# Designing a minibinder for a GNAT family acetyltransferase

The target is a GNAT family acetyltransferase from Cyanobacteriota.

Target sequence: MAEYLIRQAVPDDISTLSDLDQIARGSPDRRAFIQDAVKNNRAWVVEICDRIIGYGVISHRFFGRSFIDLIYISEPLRSSGYGPKLLAFLEGQSQSNDLFTSTNESNSHMQHVLEKLGYERSGVIHNLDPGDPEIVYIKRSMRA

Starting binder sequence: MTEKEIDKGVKALLDYLANPEATVNYKEFAEDLEFLAYAMKNGSKEDKEIAREAVDLLFKKQER

Every structure and every effect on binding described here is a computational prediction, and none has been measured.

## Y26->L + F59->Y

The first variant, Y26->L + F59->Y, is a far poorer predicted binder than the starting design, which serves as the baseline. Y26, in the binder's second helix, hydrogen-bonds to target E75 and rests against E75 and P76. F59, in the third helix, lies against target strand residues R51 and I53.

The variant cannot be placed reliably on the target, so its contacts are unknown. Either the loss of a ring at 26 or the added hydroxyl at 59 could be responsible. Neither edit is kept.

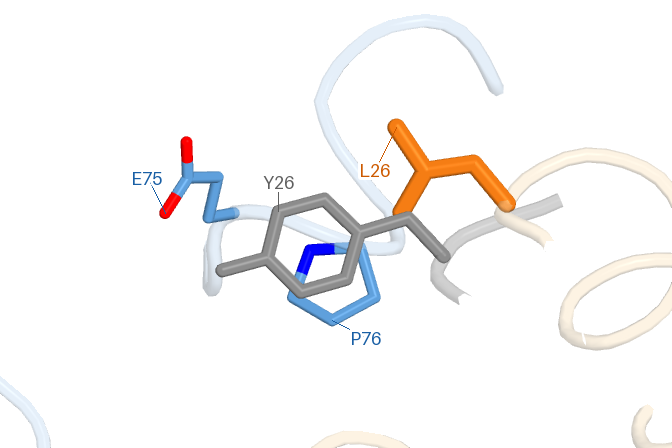
Y26->L beside target E75 and P76, with the old side chain in gray, the new one in orange and target residues in blue. Throughout, dashed lines are the polar contacts of just the one model drawn; a bond that most other predictions lack is treated as absent in the text.

## R52->V

With R52->V, in the binder's third helix, the modelled interface deteriorates sharply. The arginine forms a salt bridge with D50, in a target loop, and the variant has no dependable pose. Valine is short and uncharged, so leaving D50 without its positive partner is a plausible cause, although a β-branched residue may also suit the helix less well. The baseline retains R52.

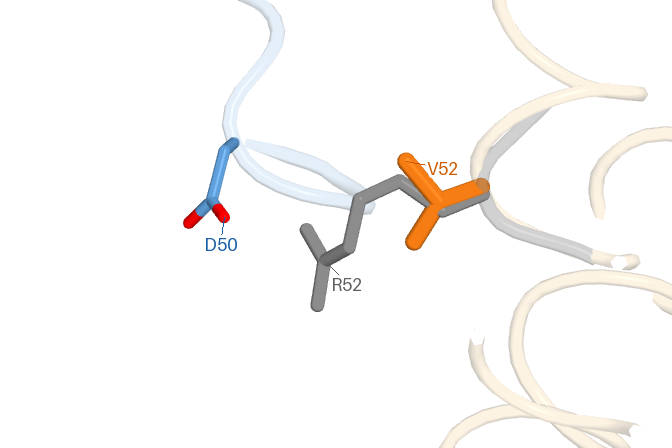
R52->V near target D50, with the variant laid onto the baseline's pose.

## E34->W

E34->W, in the second helix, is predicted to be severely damaging. The glutamate lies against target M1 and A2 and hydrogen-bonds to the backbone of M1. Tryptophan is much bulkier and lacks the carboxylate's hydrogen-bond acceptors, which may make it a poor match for the start of the target chain. The variant's placement is too uncertain to confirm this, and E34 stays.

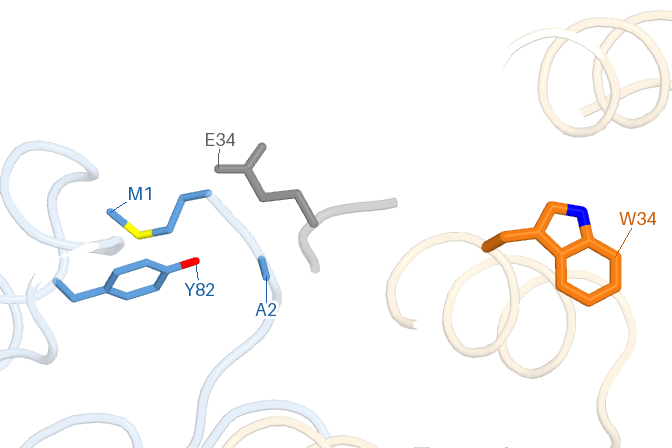
E34->W superimposed on the baseline's pose, with target M1, A2 and Y82.

## M40->K

M40->K, further along the second helix, gives a better predicted binder. The methionine touches target C49. Lysine preserves that contact and adds a salt bridge to neighboring D50, while binder R52 gives up its own bridge to that aspartate.

Lysine probably suits this loop because it offers both a hydrocarbon stem for the cysteine and a positive tip for the aspartate. The variant becomes the baseline.

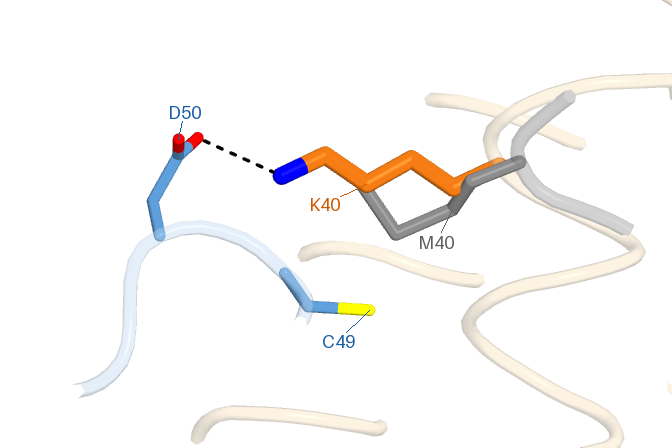
M40->K alongside target C49 and D50.

## Y26->L

Made alone on the new baseline, Y26->L is predicted to be highly damaging. Whereas tyrosine engages E75 and P76 on a target helix, the leucine variant finds no well-defined position on the target. Leucine is therefore enough to cause a large predicted loss without any edit at 59. With no reliable contacts to compare, it is unclear whether the loss comes from removing tyrosine or from introducing leucine. The edit is dropped.

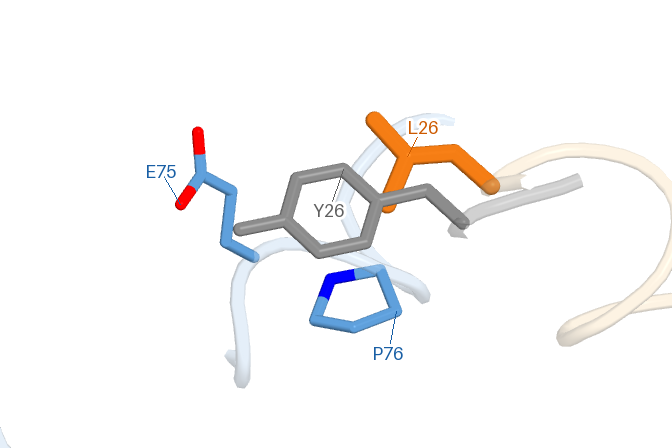
Y26->L with target E75 and P76.

## Y26->N

The modelled interface improves with Y26->N. Asparagine keeps the contact with target P76 but neither hydrogen-bonds to E75 nor rests against it. The aromatic ring and its bond to E75 are thus dispensable, and their absence alone cannot explain the leucine result.

A small polar residue may fit this spot, or the local shape of the binder's helix, better than a branched hydrophobic one, though the contacts themselves do not explain the gain. N26 joins K40 in the baseline.

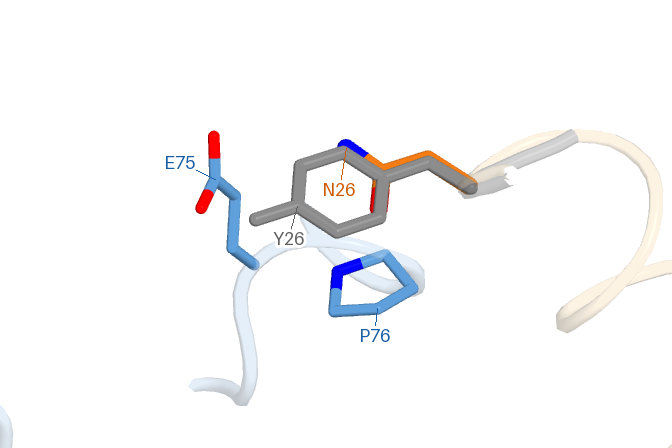
Y26->N with target E75 and P76.

## L33->F + D56->E

The variant L33->F + D56->E is a much poorer predicted binder. L33, in the second helix, sits against target I48 and L77, and phenylalanine keeps both while also reaching I53. In the third helix, E56 maintains the salt bridge that D56 makes with target R51. Meanwhile, binder V55 shifts its contact from target C49 to R51.

The larger ring or the longer acid may push the binder out of its preferred seating, but their effects cannot be separated here. Added contact evidently does not guarantee a better fit. Both edits are discarded.

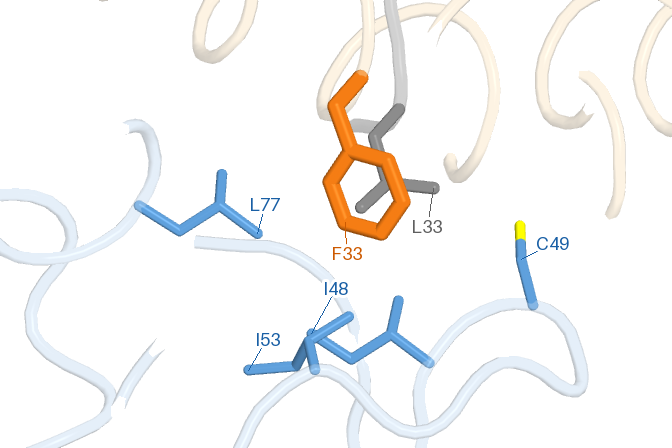
L33->F among target I48, C49, I53 and L77.

## D7->S + E28->Q

Together, D7->S + E28->Q are predicted to be advantageous. Position 7 lies in the binder's first helix and position 28 in the second, and neither makes lasting contact with the target before or after the change.

Each edit removes a negative charge, which might ease repulsion within the binder or toward a target site containing E3, D50 and E75. This is conjecture, and neither edit can be credited alone. Both are carried forward.

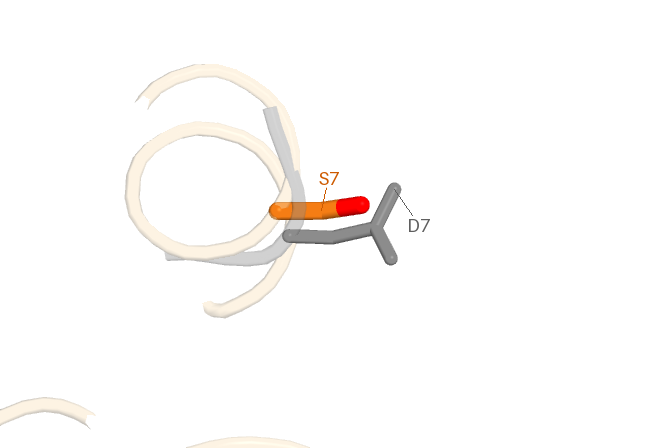
D7->S, with no target residue close enough to be drawn.

## A30->Y + L33->F

Under A30->Y + L33->F, both in the second helix, the modelled interface deteriorates greatly. In the baseline, A30 only grazes target P76, L77 and S80, while L33 meets I48 and L77. No trustworthy arrangement emerges for the variant.

Large rings one helical turn apart may crowd this patch. L33->F is now common to two unfavorable variants, which casts suspicion on it without isolating it. The baseline keeps A30 and L33.

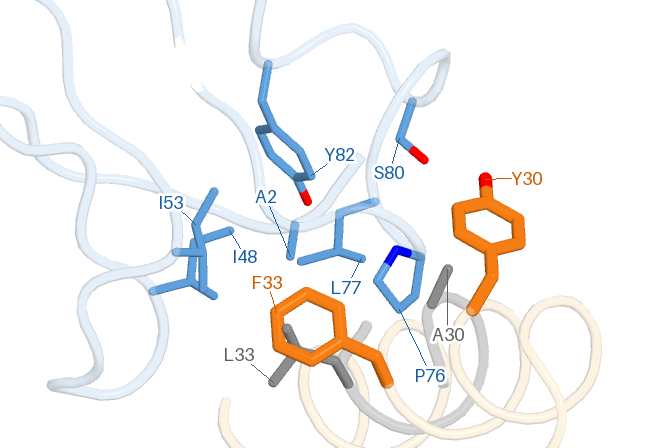
A30->Y + L33->F with target A2, I48, I53, P76, L77, S80 and Y82.

## F29->V

F29->V, also in the second helix, yields a far poorer predicted binder. Phenylalanine spans target P76 and L77, whereas valine reaches only P76. The smaller side chain probably leaves part of this hydrophobic surface uncovered, and its β-branching may also weaken the binder's helix. F29 is retained.

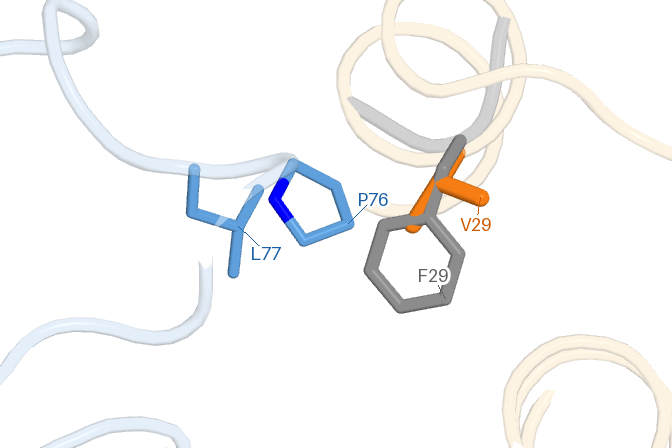
F29->V next to target P76 and L77.

## D15->A + E49->A

D15->A + E49->A is predicted to be tolerated, with essentially no change from the baseline. These binder positions, in the first and third helices, have no persistent target partner as either acids or alanines. Like D7->S + E28->Q, the pair removes negative charge, so making the binder less negative does not seem sufficient by itself for a gain. The edits are not adopted.

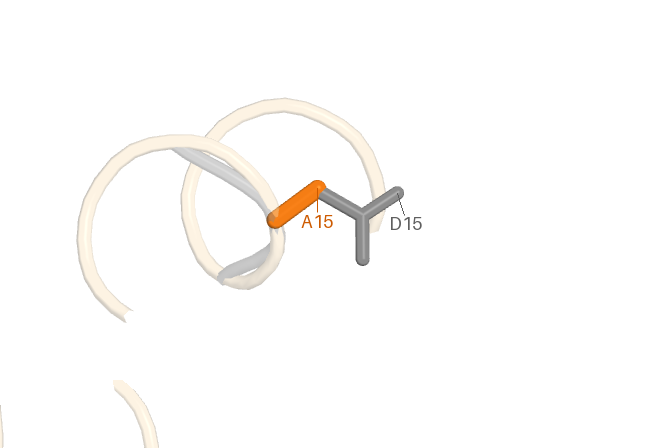
D15->A, with no target residue near enough to show.

## F59->Q

The modelled interface deteriorates markedly with F59->Q. The phenylalanine ring lies against target R51 and I53, where the arginine's long stem and the isoleucine can offer a largely nonpolar surface. A flexible, polar amide is probably a poor substitute there, although the variant docks too uncertainly for its contacts to be read. F59 stays in the baseline.

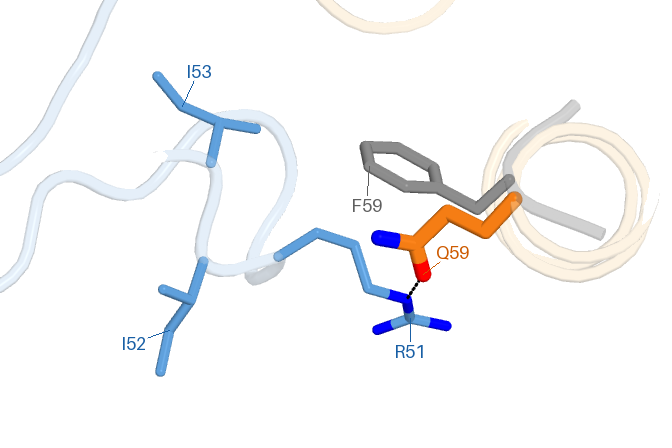
F59->Q beside target R51, I52 and I53.

## R52->D

The charge reversal R52->D leaves predicted binding about the same. In this baseline the arginine has no stable contact with the target, and the aspartate makes none either.

R52->V, by contrast, is made in a design where R52 supplies the salt bridge to target D50. K40 now fills that role, which probably frees position 52. The substitutions differ, so the comparison is imperfect, but it suggests that a residue's importance depends on the rest of the design. The baseline is unchanged.

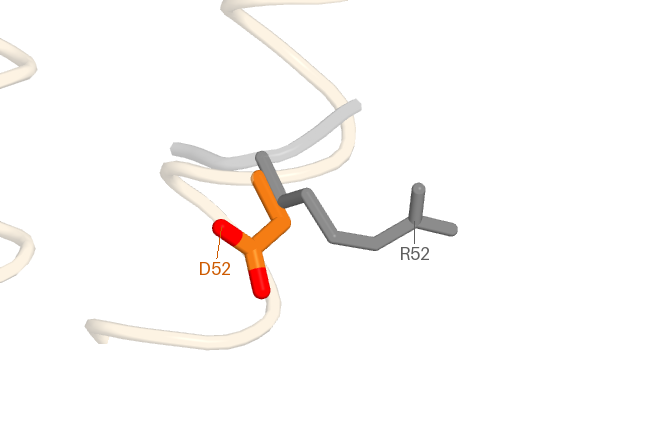
R52->D, with no target residue within drawing range.

## D32->Q

D32->Q is predicted to be tolerated, bringing neither gain nor loss. Although position 32 is next to L33 in the binder's second helix, neither aspartate nor glutamine engages the target consistently. Successive helical residues point about 100 degrees apart, so an immediate neighbor of an interface residue can have little part in recognition. The edit is not kept.

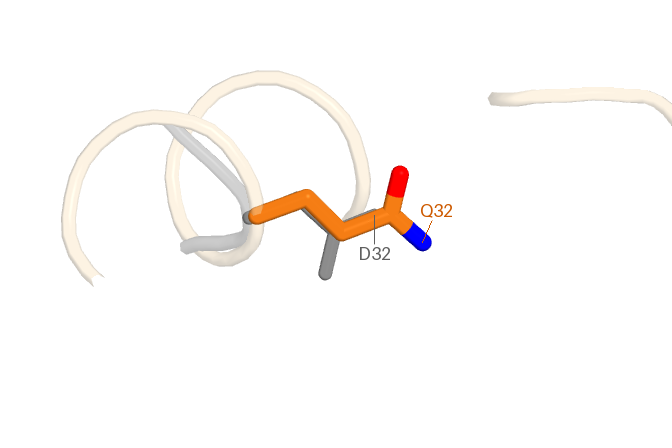
D32->Q, with no target residue close enough to appear.

## A22->S

With A22->S, in a binder loop, the modelled interface holds steady. Neither side chain has a regular contact with the target, so the added hydroxyl presumably finds nothing there to bond with or disturb. The baseline keeps A22.

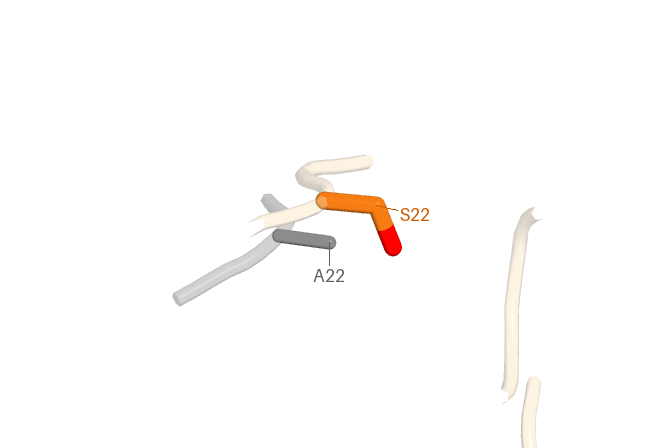
A22->S, with no target residue near enough to be drawn.

## L14->H + E53->R

The variant L14->H + E53->R is about as good a predicted binder as the baseline. One edit makes a first-helix residue more polar, and the other reverses a charge in the third helix. These are substantial chemical changes, but neither position settles against the target in either design, which probably explains the indifference. Neither is carried forward.

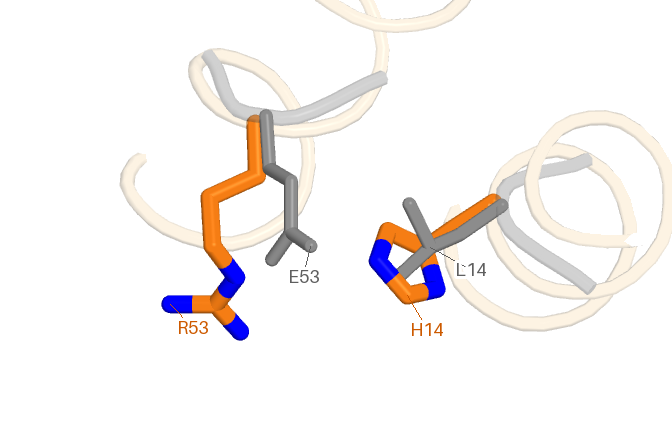
L14->H + E53->R, with no target residue close enough to show.

## F59->E

F59->E is predicted to be strongly damaging. Glutamate still lies against target R51 and now forms a salt bridge with it, but loses the ring's contact with I53. The changes spread across the interface. Binder L33 parts from target L77, and binder E34 trades its hydrogen bond to the M1 backbone for one to target Y82. Binder A37 and V55 gain contacts with target C49 and R51, respectively.

Taken with F59->Q, this suggests that position 59 needs a broad nonpolar face covering target I53, and that a complementary charge cannot make up for losing it. The edit is rejected.

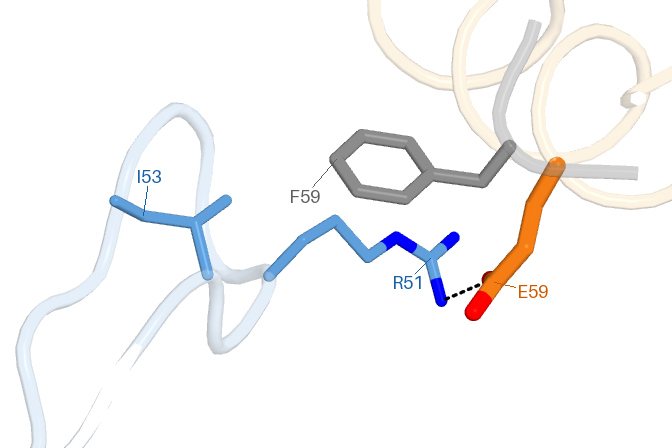
F59->E beside target R51 and I53.

## Q62->L

Q62->L, near the end of the third helix, is predicted to be tolerated without appreciable benefit. Glutamine only brushes target S74 and P76, while leucine makes firmer contact with P76. Binder N26 and F29 already touch that proline, so further coverage may add little. The baseline retains Q62.

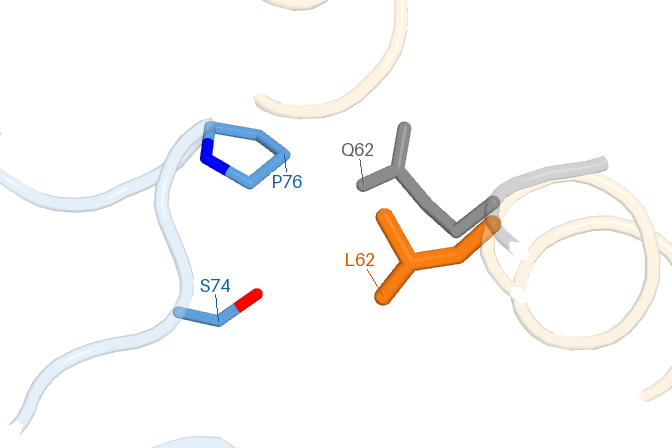
Q62->L near target S74 and P76.

## The final design: D7->S + Y26->N + E28->Q + M40->K

The best design overall carries D7->S + Y26->N + E28->Q + M40->K. It is a far better predicted binder than the starting design, and its interface is modelled with confidence.

Final binder sequence: MTEKEISKGVKALLDYLANPEATVNNKQFAEDLEFLAYAKKNGSKEDKEIAREAVDLLFKKQER

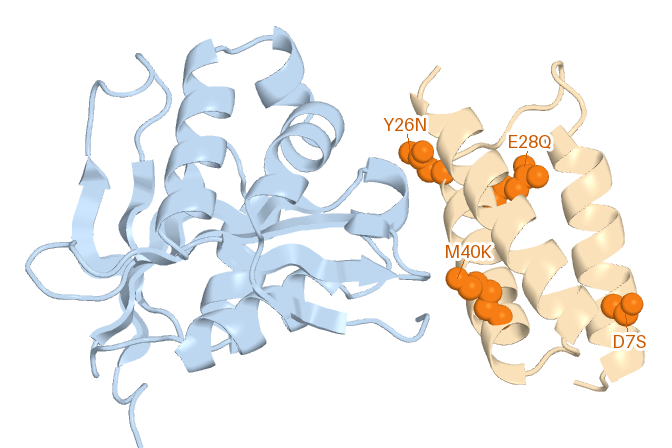
The whole final complex, with the target in pale blue, the binder in pale orange and the side chains that differ from the start as orange spheres.

## What this target wants from a binder

The predictions favor a hydrophobic center presented by the binder's second and third helices. F29 covers target P76 and L77, L33 fits against I48 and L77, and F59 lies across R51 and I53. Phenylalanine is preferred to valine at 29 and to glutamine or glutamate at 59. Leucine at 33 and alanine at 30 are the safer choices, although larger residues there are tested only in paired edits.

Around this center, the predictions favor well-placed polar side chains. K40 combines contact with target C49 and a salt bridge to D50, while E34 hydrogen-bonds to the backbone of target M1. At binder position 26, beside target P76, asparagine does better than tyrosine. The final model also pairs binder K41 with target E3, binder D56 with target R51 and binder V55 with target C49, though no variant isolates their contributions.

The changes to avoid, according to the predictions, are shrinking F29 to valine, trading the ring of F59 for a polar or charged group, placing leucine at 26 or tryptophan at 34, and probably leaving target D50 without a positive partner. Positions outside the interface generally tolerate the edits tried, and among them the predictions favor S7 and Q28 as a pair.